# Designing a minibinder against a MarR family regulator

The target, a MarR family transcriptional regulator from Actinomycetes: MTTPTDPSAGLERLLGAELTAEPVFLMARAASTGSSAANRKLAQLELKVRHYSVLALACGEEQLTQRELSQFLVLDPSQIVAILDDLERRGAVERRTDPRDRRSKIIAPTAAGRELYDRARALVETSTAESLSPLSPAEREELSRLLRKVAF

The starting binder, 89 residues long: SEYREEIMELLEELFFDYNVSYDDMLDEFKEFLRENGLSYLEEYDFDDTDFDYSDYGGGSPLTYVIFNQFSPEMQRRFRDFLIEYRDRL

This is the structural model for those sequences.
């Protein structure tokens, strides 16, 4: 996919194609264009959407292992470890021994990581508002409701 | 493929149970490439987080190369290599 602000520009004749009636295609396209837009804003923090997702979970209320992050985010082990290594190198997270399983590591944010997360969250919120601007507030709520039924 | 599940299980174990870093795994992976006549694949930027994983199957440049550039026979050899790596840890 290209990275323009309007990925449909010049291709409006395709908006009626049978493929565009398939919900899985629509979800994939919307996710791709939304992620691209979010990545452009997150670049000023040297982050990508996947790094943001890991950081957001690390800053949440639950203590999570690397395996749990991999499973929940649907990212393979090599990708999770590469992201966590990068975040740890930047001082945003730490790996700590899981007190219930000495081979397992839980992921904890640092103070700098929480600050990075706060800045990244603001950018993602702006990007999301822009990506979903064609929807009314009620339509945004309904979209979230429906997506939760199939995502989880 | 037949080897995909085994390779992913070994990678998961090495990364999450043996706490191998990504860089340490890359060092072993590049040694495997050199030993098997695949040195040209070292030209991939394995630190490139912008790498396109458009097939939904990759995740990192490492797993993309394994599952999209290796023959089934090379995947089998890589599985065996990972087993030997684990045994050294």
């Amino acid at each position: 996919m290209t990275t323009p602000t309007d990925p449909s520009a010049g291709l409006e004749r395709l908006l009626g194609a049978e493929l565009t009636a398939e919900p899985v295609f629509l979800m994939a396209r919307a996710a791709s264009t939304g992620s691209s837009a979010a990545n452009r804003k997150l670049a000023q923090l040297e982050l990508k959407v996947r790094h943001y997702s890991v950081l957001a979970l690390a800053c949440g209320e639950e203590q999570l292992t690397q395996r749990e992050l991999s499973q929940f985010l649907v990212l393979d082990p090599s990708q999770i470890v590469a992201i966590l290594d990068d975040l740890e190198r930047r001082g945003a997270v730490e790996r700590r021994t899981d007190p219930r399983d000495r081979r397992s590591k839980i992921i904890a944010p640092t103070a700098a990581g929480r600050e990075l997360y706060d800045r990244a969250r603001a950018l993602v919120e702006t990007s999301t508002a822009e990506s979903l601007s064609p929807l009314s507030p009620a339509e945004r709520e309904e979209l979230s409701r429906l997506l939760r039924k199939v995502a989880f | 493929s037949e080897y995909r599940e085994e390779i992913m299980e070994l990678l998961e174990e090495l990364f999450f149970d043996y706490n191998v870093s990504y860089d340490d795994m890359l060092d072993e992976f590049k040694e495997f490439l050199r030993e098997n006549g695949l040195s040209y694949l070292e030209e991939y930027d394995f630190d490139d987080t912008d790498f396109d994983y458009s097939d939904y199957g990759g995740g990192s440049p490492l797993t993309y190369v394994i599952f999209n550039q290796f023959s089934p026979e090379m995947q089998r050899r890589f599985r065996d290599f990972l087993i030997e790596y684990r045994d050294r840890l």

The site centered on the target helix running from Pro77 to Asp85, flanked by Asp76, Arg67, Lys105 and, farther off, Lys48 and His51. The binder met it with its first two helices, several loops and the start of helix 4. All structures, and all verdicts on whether binding grew, shrank or held, came from computation rather than measurement. Each step mutated the parent, meaning the best binder up to then.

## The loop at position 60 and the helix 1 face

Step 1 put arginine in place of Glu35 and glycine in place of Ser60, for a predicted gain. Ser60 had hydrogen-bonded to target Ser78; the glycine backbone bonded to target Asp76 instead, and binder Leu62 settled against Ser78. Glycine's flexibility may have let the loop fit closer, though Arg35, without lasting target contacts, could have contributed. Both mutations were kept.

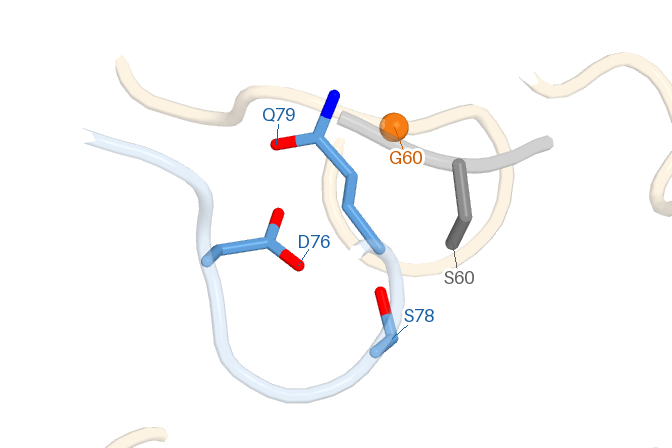
Glycine in place of Ser60 near target Asp76, Ser78 and Gln79, with old side chains gray, new ones orange and target residues blue. These views use one predicted model apiece and draw its polar contacts as dashes; only those that persist from model to model count as bonds in the text.

Step 2 tried alanine in place of Glu12, leucine in place of Phe15 and glycine in place of Tyr22, and predicted affinity fell sharply. Leucine kept the old partners, but alanine lost the salt bridge to target Arg67. Glycine retained only a backbone bond to target Asp85, giving up the ring's packing on Ser78, Val81 and Ala82.

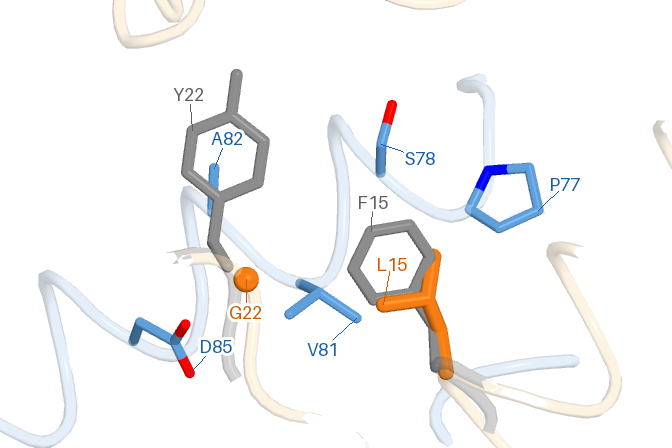
Leucine in place of Phe15 and glycine in place of Tyr22, with target Pro77, Ser78, Val81, Ala82 and Asp85.

With valine in place of Phe15, tryptophan in place of Phe16 and valine in place of Gly60, step 3 gave a large predicted loss. Phe16 had touched the target's Gln66, Arg67, Ser70, Pro77, Ile80 and Val81; tryptophan, perhaps too bulky, reached only Arg67 and Pro77. Val15 missed target Ser78, Val60 lost the bond to target Asp76, and the salt bridges to Arg67 disappeared.

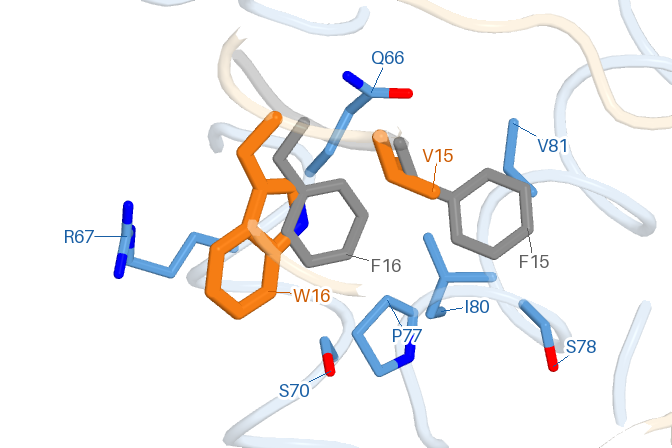
Tryptophan in place of Phe16 and valine in place of Phe15, with target residues including Arg67, Pro77 and Val81.

Step 4 placed isoleucine in place of Phe15 and serine in place of Asp23; predicted binding was weaker. Like valine, isoleucine touched target Pro77 and Val81 but missed Ser78, suggesting that these branched side chains covered the patch less well. Position 23 only grazed target Asp85 either way.

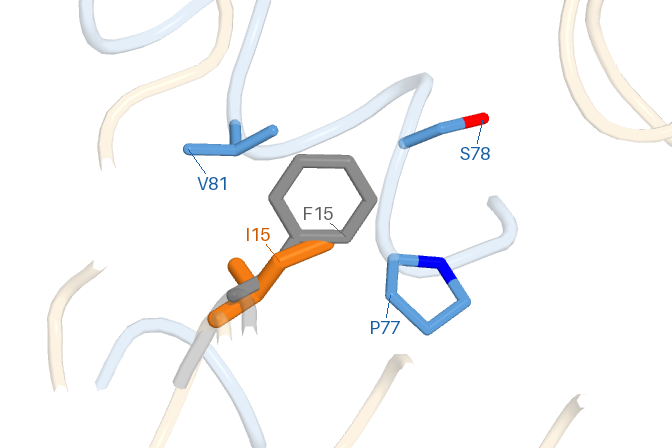
Isoleucine in place of Phe15, with target Pro77, Ser78 and Val81.

Step 5 combined lysine in place of Glu12, methionine in place of Phe15 and tyrosine in place of Phe16, and predicted affinity fell. Tyrosine kept most of the packing and hydrogen-bonded to target Ser70. However, methionine missed target Pro77, and the positive lysine could not pair with target Arg67.

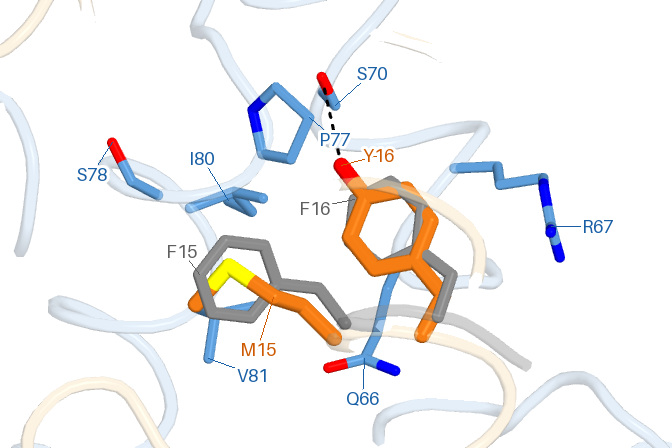
Tyrosine in place of Phe16 and methionine in place of Phe15, with target residues including Ser70, Pro77 and Val81.

## The loops and the start of helix 4

Step 6 introduced alanine in place of Glu31, tyrosine in place of Phe46, glutamate in place of Thr49 and methionine in place of Tyr85. Predicted binding was stronger, and all four were carried forward. Only position 49 touched the target, keeping its backbone bond to Arg50 and contact with His51 while leaving Ile83. An acid may suit this basic patch, but no new contact explained the gain.

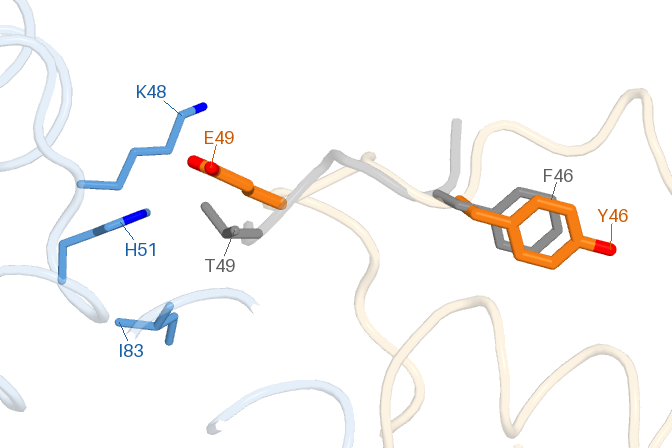
Glutamate in place of Thr49 and tyrosine in place of Phe46, with target Lys48, His51 and Ile83.

Leucine in place of Phe15 and arginine in place of Thr63 brought a predicted loss in step 7. Leucine again kept the ring's partners, whereas arginine, despite its complementary charge, lost threonine's hydrogen bond to target Asp76. A short hydroxyl side chain may fit there better, though leucine's smaller surface could also have mattered.

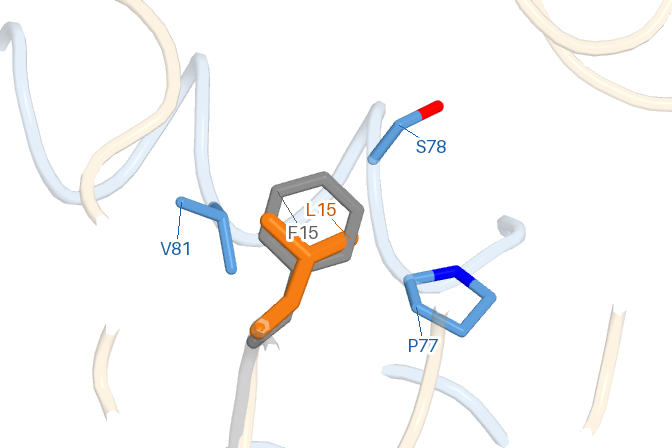
Leucine in place of Phe15, with target Pro77, Ser78 and Val81.

Step 8 used glycine in place of Asn19, glutamate in place of Asp27, aspartate in place of Glu43 and serine in place of Gly60, and predicted binding weakened. Position 19 lost its hold on target Lys105, and serine traded the bond to target Asp76 for one to Ser78. Positions 27 and 43 stayed clear of the target.

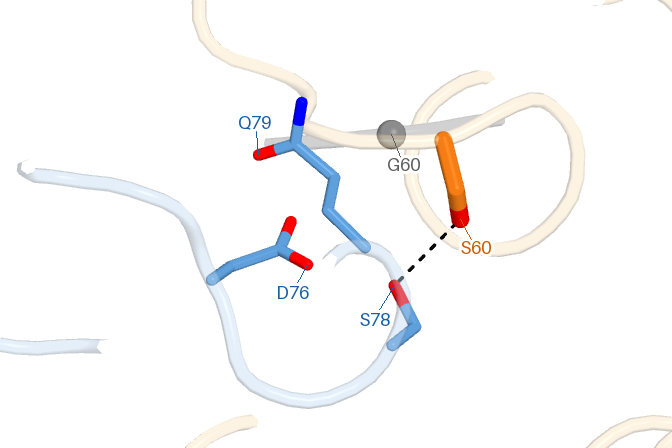
Serine in place of Gly60, with target Asp76, Ser78 and Gln79.

In step 9, glutamate in place of Asp27, threonine in place of Glu49, serine in place of Gly60 and valine in place of Thr63 lowered predicted affinity. Serine switched to target Ser78 again and valine had no hydroxyl, so neither bonded to target Asp76. Thr49 lost the backbone bond to target Arg50 and only brushed His51.

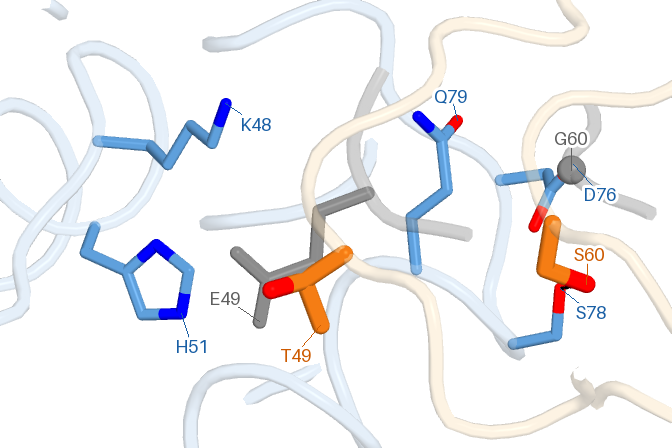
Threonine in place of Glu49 and serine in place of Gly60, with target Lys48, His51, Asp76, Ser78 and Gln79.

Step 10 set aspartate in place of Glu43, phenylalanine in place of Tyr44 and tyrosine in place of Asp47. Predicted affinity rose, making this the parent. None of these residues held a stable target contact, so the effect was probably indirect. Binder Gly59 gained a backbone bond to target Asp76 and binder Leu62 returned to target Ser78, while Glu49's contacts with target Arg50 and His51 loosened.

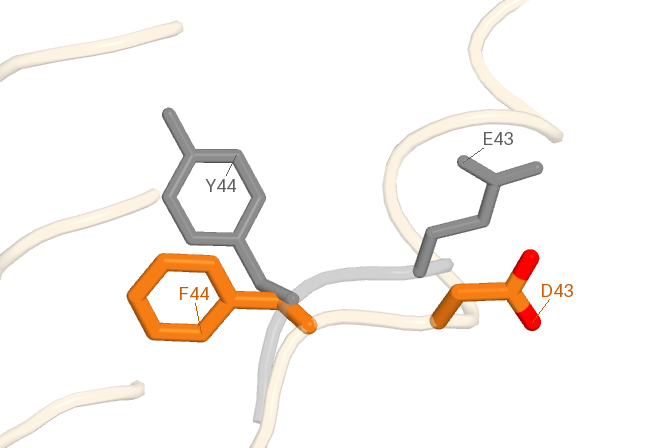
Aspartate in place of Glu43 and phenylalanine in place of Tyr44, with no target residue near enough to draw.

## Around target Arg67, Lys105 and the central helix

Step 11 tried valine in place of Glu12, histidine in place of Asn19, asparagine in place of Asp50 and leucine in place of Gly59, at a large predicted loss. Histidine added a bond to the backbone of target Arg103. Against that, the salt bridge to target Arg67 vanished, the one to Lys48 became a hydrogen bond, and Leu59 lost glycine's backbone bonds to target Asp76 and Gln79.

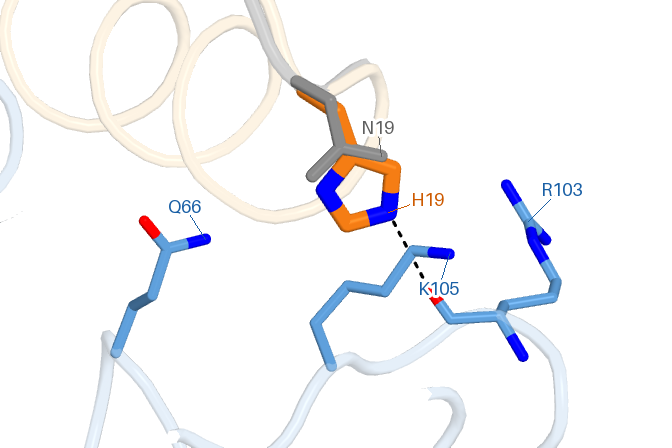
Histidine in place of Asn19, with target Gln66, Arg103 and Lys105.

Step 12 brought phenylalanine in place of Glu12, isoleucine in place of Phe16, leucine in place of Tyr18 and glutamate in place of Thr63. Predicted binding was much weaker. Phe12 packed but could not form a salt bridge, although binder Glu9 took up target Arg67. Ile16 reached only target Gln66 and Arg67, and Leu18 lost a faint touch on target Arg103. Glu63 bonded to target Ser78 but put a negative charge beside Asp76.

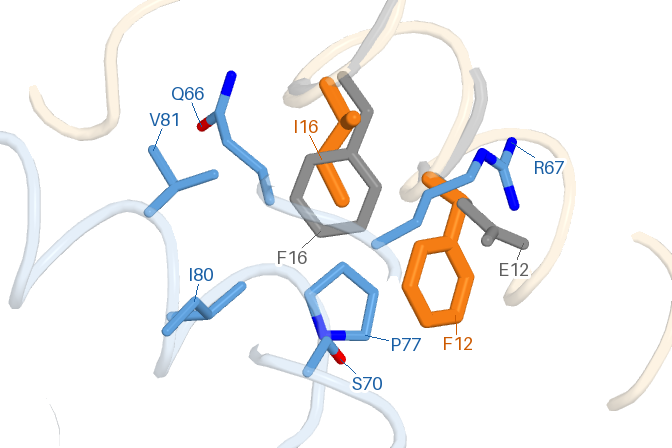
Isoleucine in place of Phe16 and phenylalanine in place of Glu12, with target residues including Arg67, Pro77 and Ile80.

With histidine in place of Asn19 and glutamine in place of Tyr22, predicted affinity dropped steeply in step 13. Histidine again bonded to target Arg103. Glutamine kept target Ala82 and Asp85 but left Ser78, and binder Phe16 slipped off target Ile80. The missing ring was a plausible cause, though histidine was not tested alone.

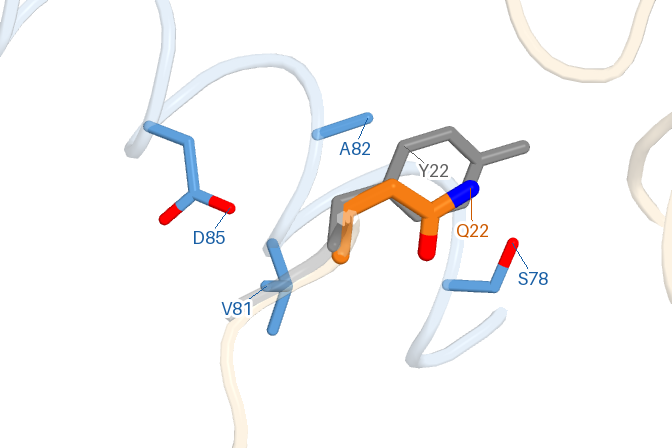
Glutamine in place of Tyr22, with target Ser78, Val81, Ala82 and Asp85.

Step 14 put methionine in place of both Glu12 and Phe16, tryptophan in place of Asn19 and histidine in place of Glu49, and the predicted loss was large. Met12 lacked the charge for target Arg67, and Met16 missed target Ser70 and Ile80. Trp19 added target Ser104. Glu49 had by then been touching target Lys48 and hydrogen-bonding to His51; histidine simply rested on His51 and Ala82.

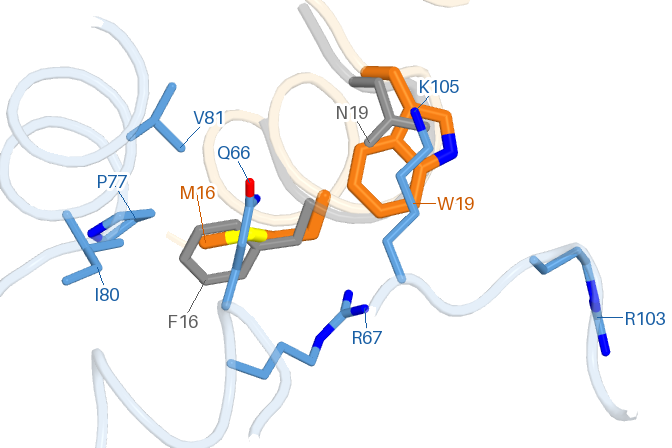
Methionine in place of Phe16 and tryptophan in place of Asn19, with target residues including Arg67, Ile80 and Lys105.

Tryptophan in place of Phe15, tyrosine in place of Asp50 and arginine in place of Gly59 made predicted binding far weaker in step 15. Tryptophan kept the same partners but may have displaced helix 1, since binder Glu12 parted from target Arg67. The salt bridge to target Lys48 and the backbone bonds of position 59 also went.

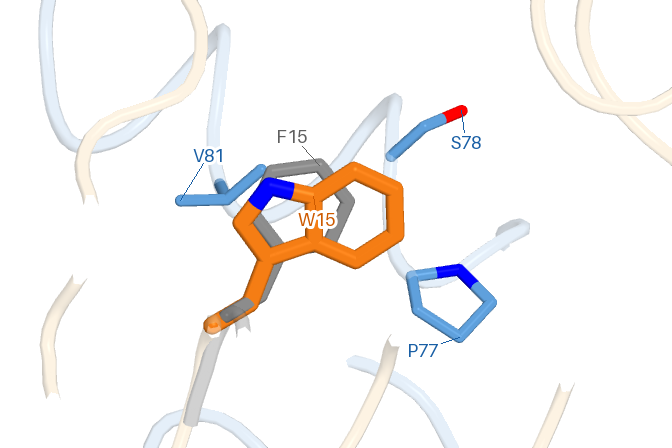
Tryptophan in place of Phe15, with target Pro77, Ser78 and Val81.

Step 16 tested serine in place of Gly60, lysine in place of binder Arg77 and tyrosine in place of binder Met85; predicted affinity fell. The latter two made no lasting target contact. Serine once more chose target Ser78 over Asp76, and binder Tyr22 and Leu62 both left Ser78, adding to the case for glycine.

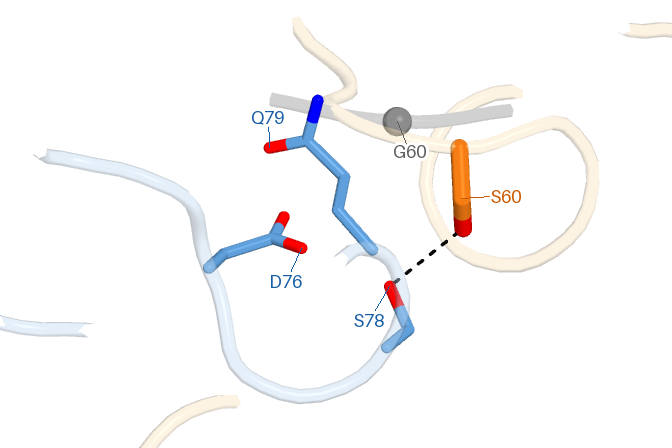
Serine in place of Gly60, with target Asp76, Ser78 and Gln79.

Step 17 combined methionine in place of Glu12, arginine in place of Val20, lysine in place of Glu49 and arginine in place of Leu62, for a severe predicted loss. The complex could not be modelled reliably, so its contacts were unknown. Removing acids and adding bases may have suited this largely basic site poorly.

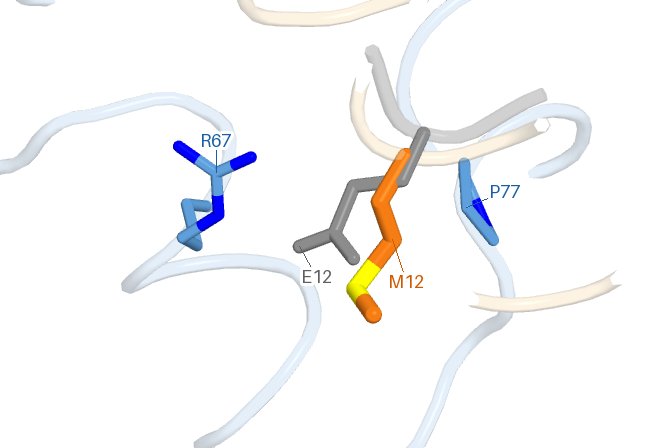
Methionine in place of Glu12, with target Arg67 and Pro77.

In step 18, methionine in place of Glu12 and asparagine in place of Tyr22 cut predicted affinity sharply. Met12 left target Arg67, and binder Glu9 stepped in, apparently without making up the difference. Asparagine bonded to the backbone of target Ser78 but lost Ala82 and Asp85.

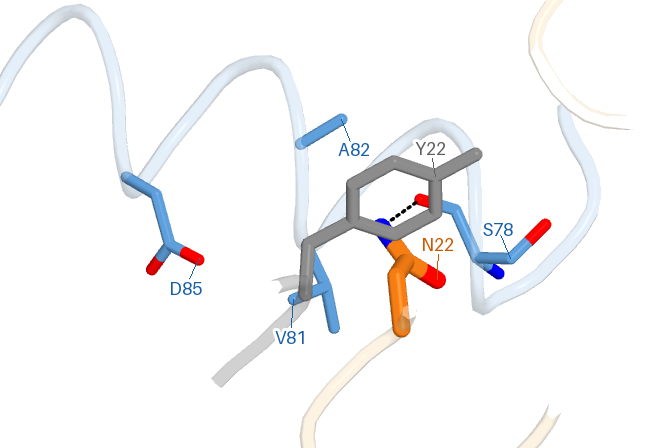
Asparagine in place of Tyr22, with target Ser78, Val81, Ala82 and Asp85.

## What the target wants from a binder

The best design came from step 10 and carried the mutations of steps 1 and 6: SEYREEIMELLEELFFDYNVSYDDMLDEFKAFLRRNGLSYLEDFDYYDEDFDYSDYGGGGPLTYVIFNQFSPEMQRRFRDFLIEMRDRL

Its interface was modelled with confidence, and its predicted binding was far stronger than the starting binder's.

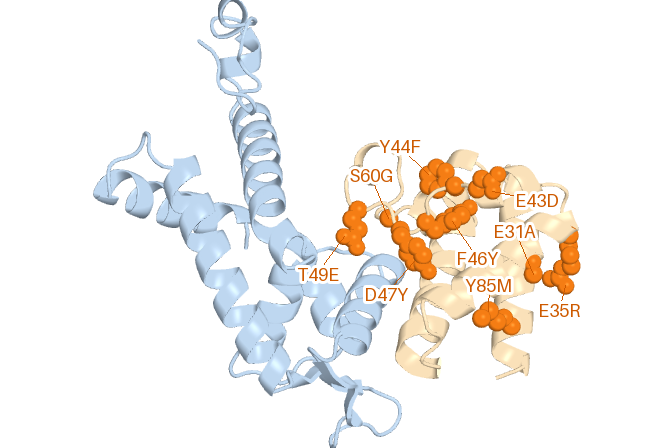
The final complex, with the target pale blue, the binder pale orange and side chains that differ from the start as orange spheres.

Because mutations always came in groups, each preference is an inference. The predictions favored an aromatic center: binder Phe15 over target Pro77, Ser78 and Val81, Phe16 between target Arg67 and Ile80, and Tyr22 against target Ser78 and Ala82. Around it they favored acids, with binder Glu12 and Asp17 at target Arg67, and binder Glu49 and Asp50 near target Lys48 and His51. Binder Asn19 sufficed against target Lys105. For target Asp76, they favored the backbones of binder Gly59 and Gly60 and the hydroxyl of Thr63, with Leu62 alongside on target Ser78.

The predictions argued against shrinking or enlarging the central rings, removing the charge at binder position 12 or 50, adding side chains at 59 or 60, and placing an acid beside target Asp76.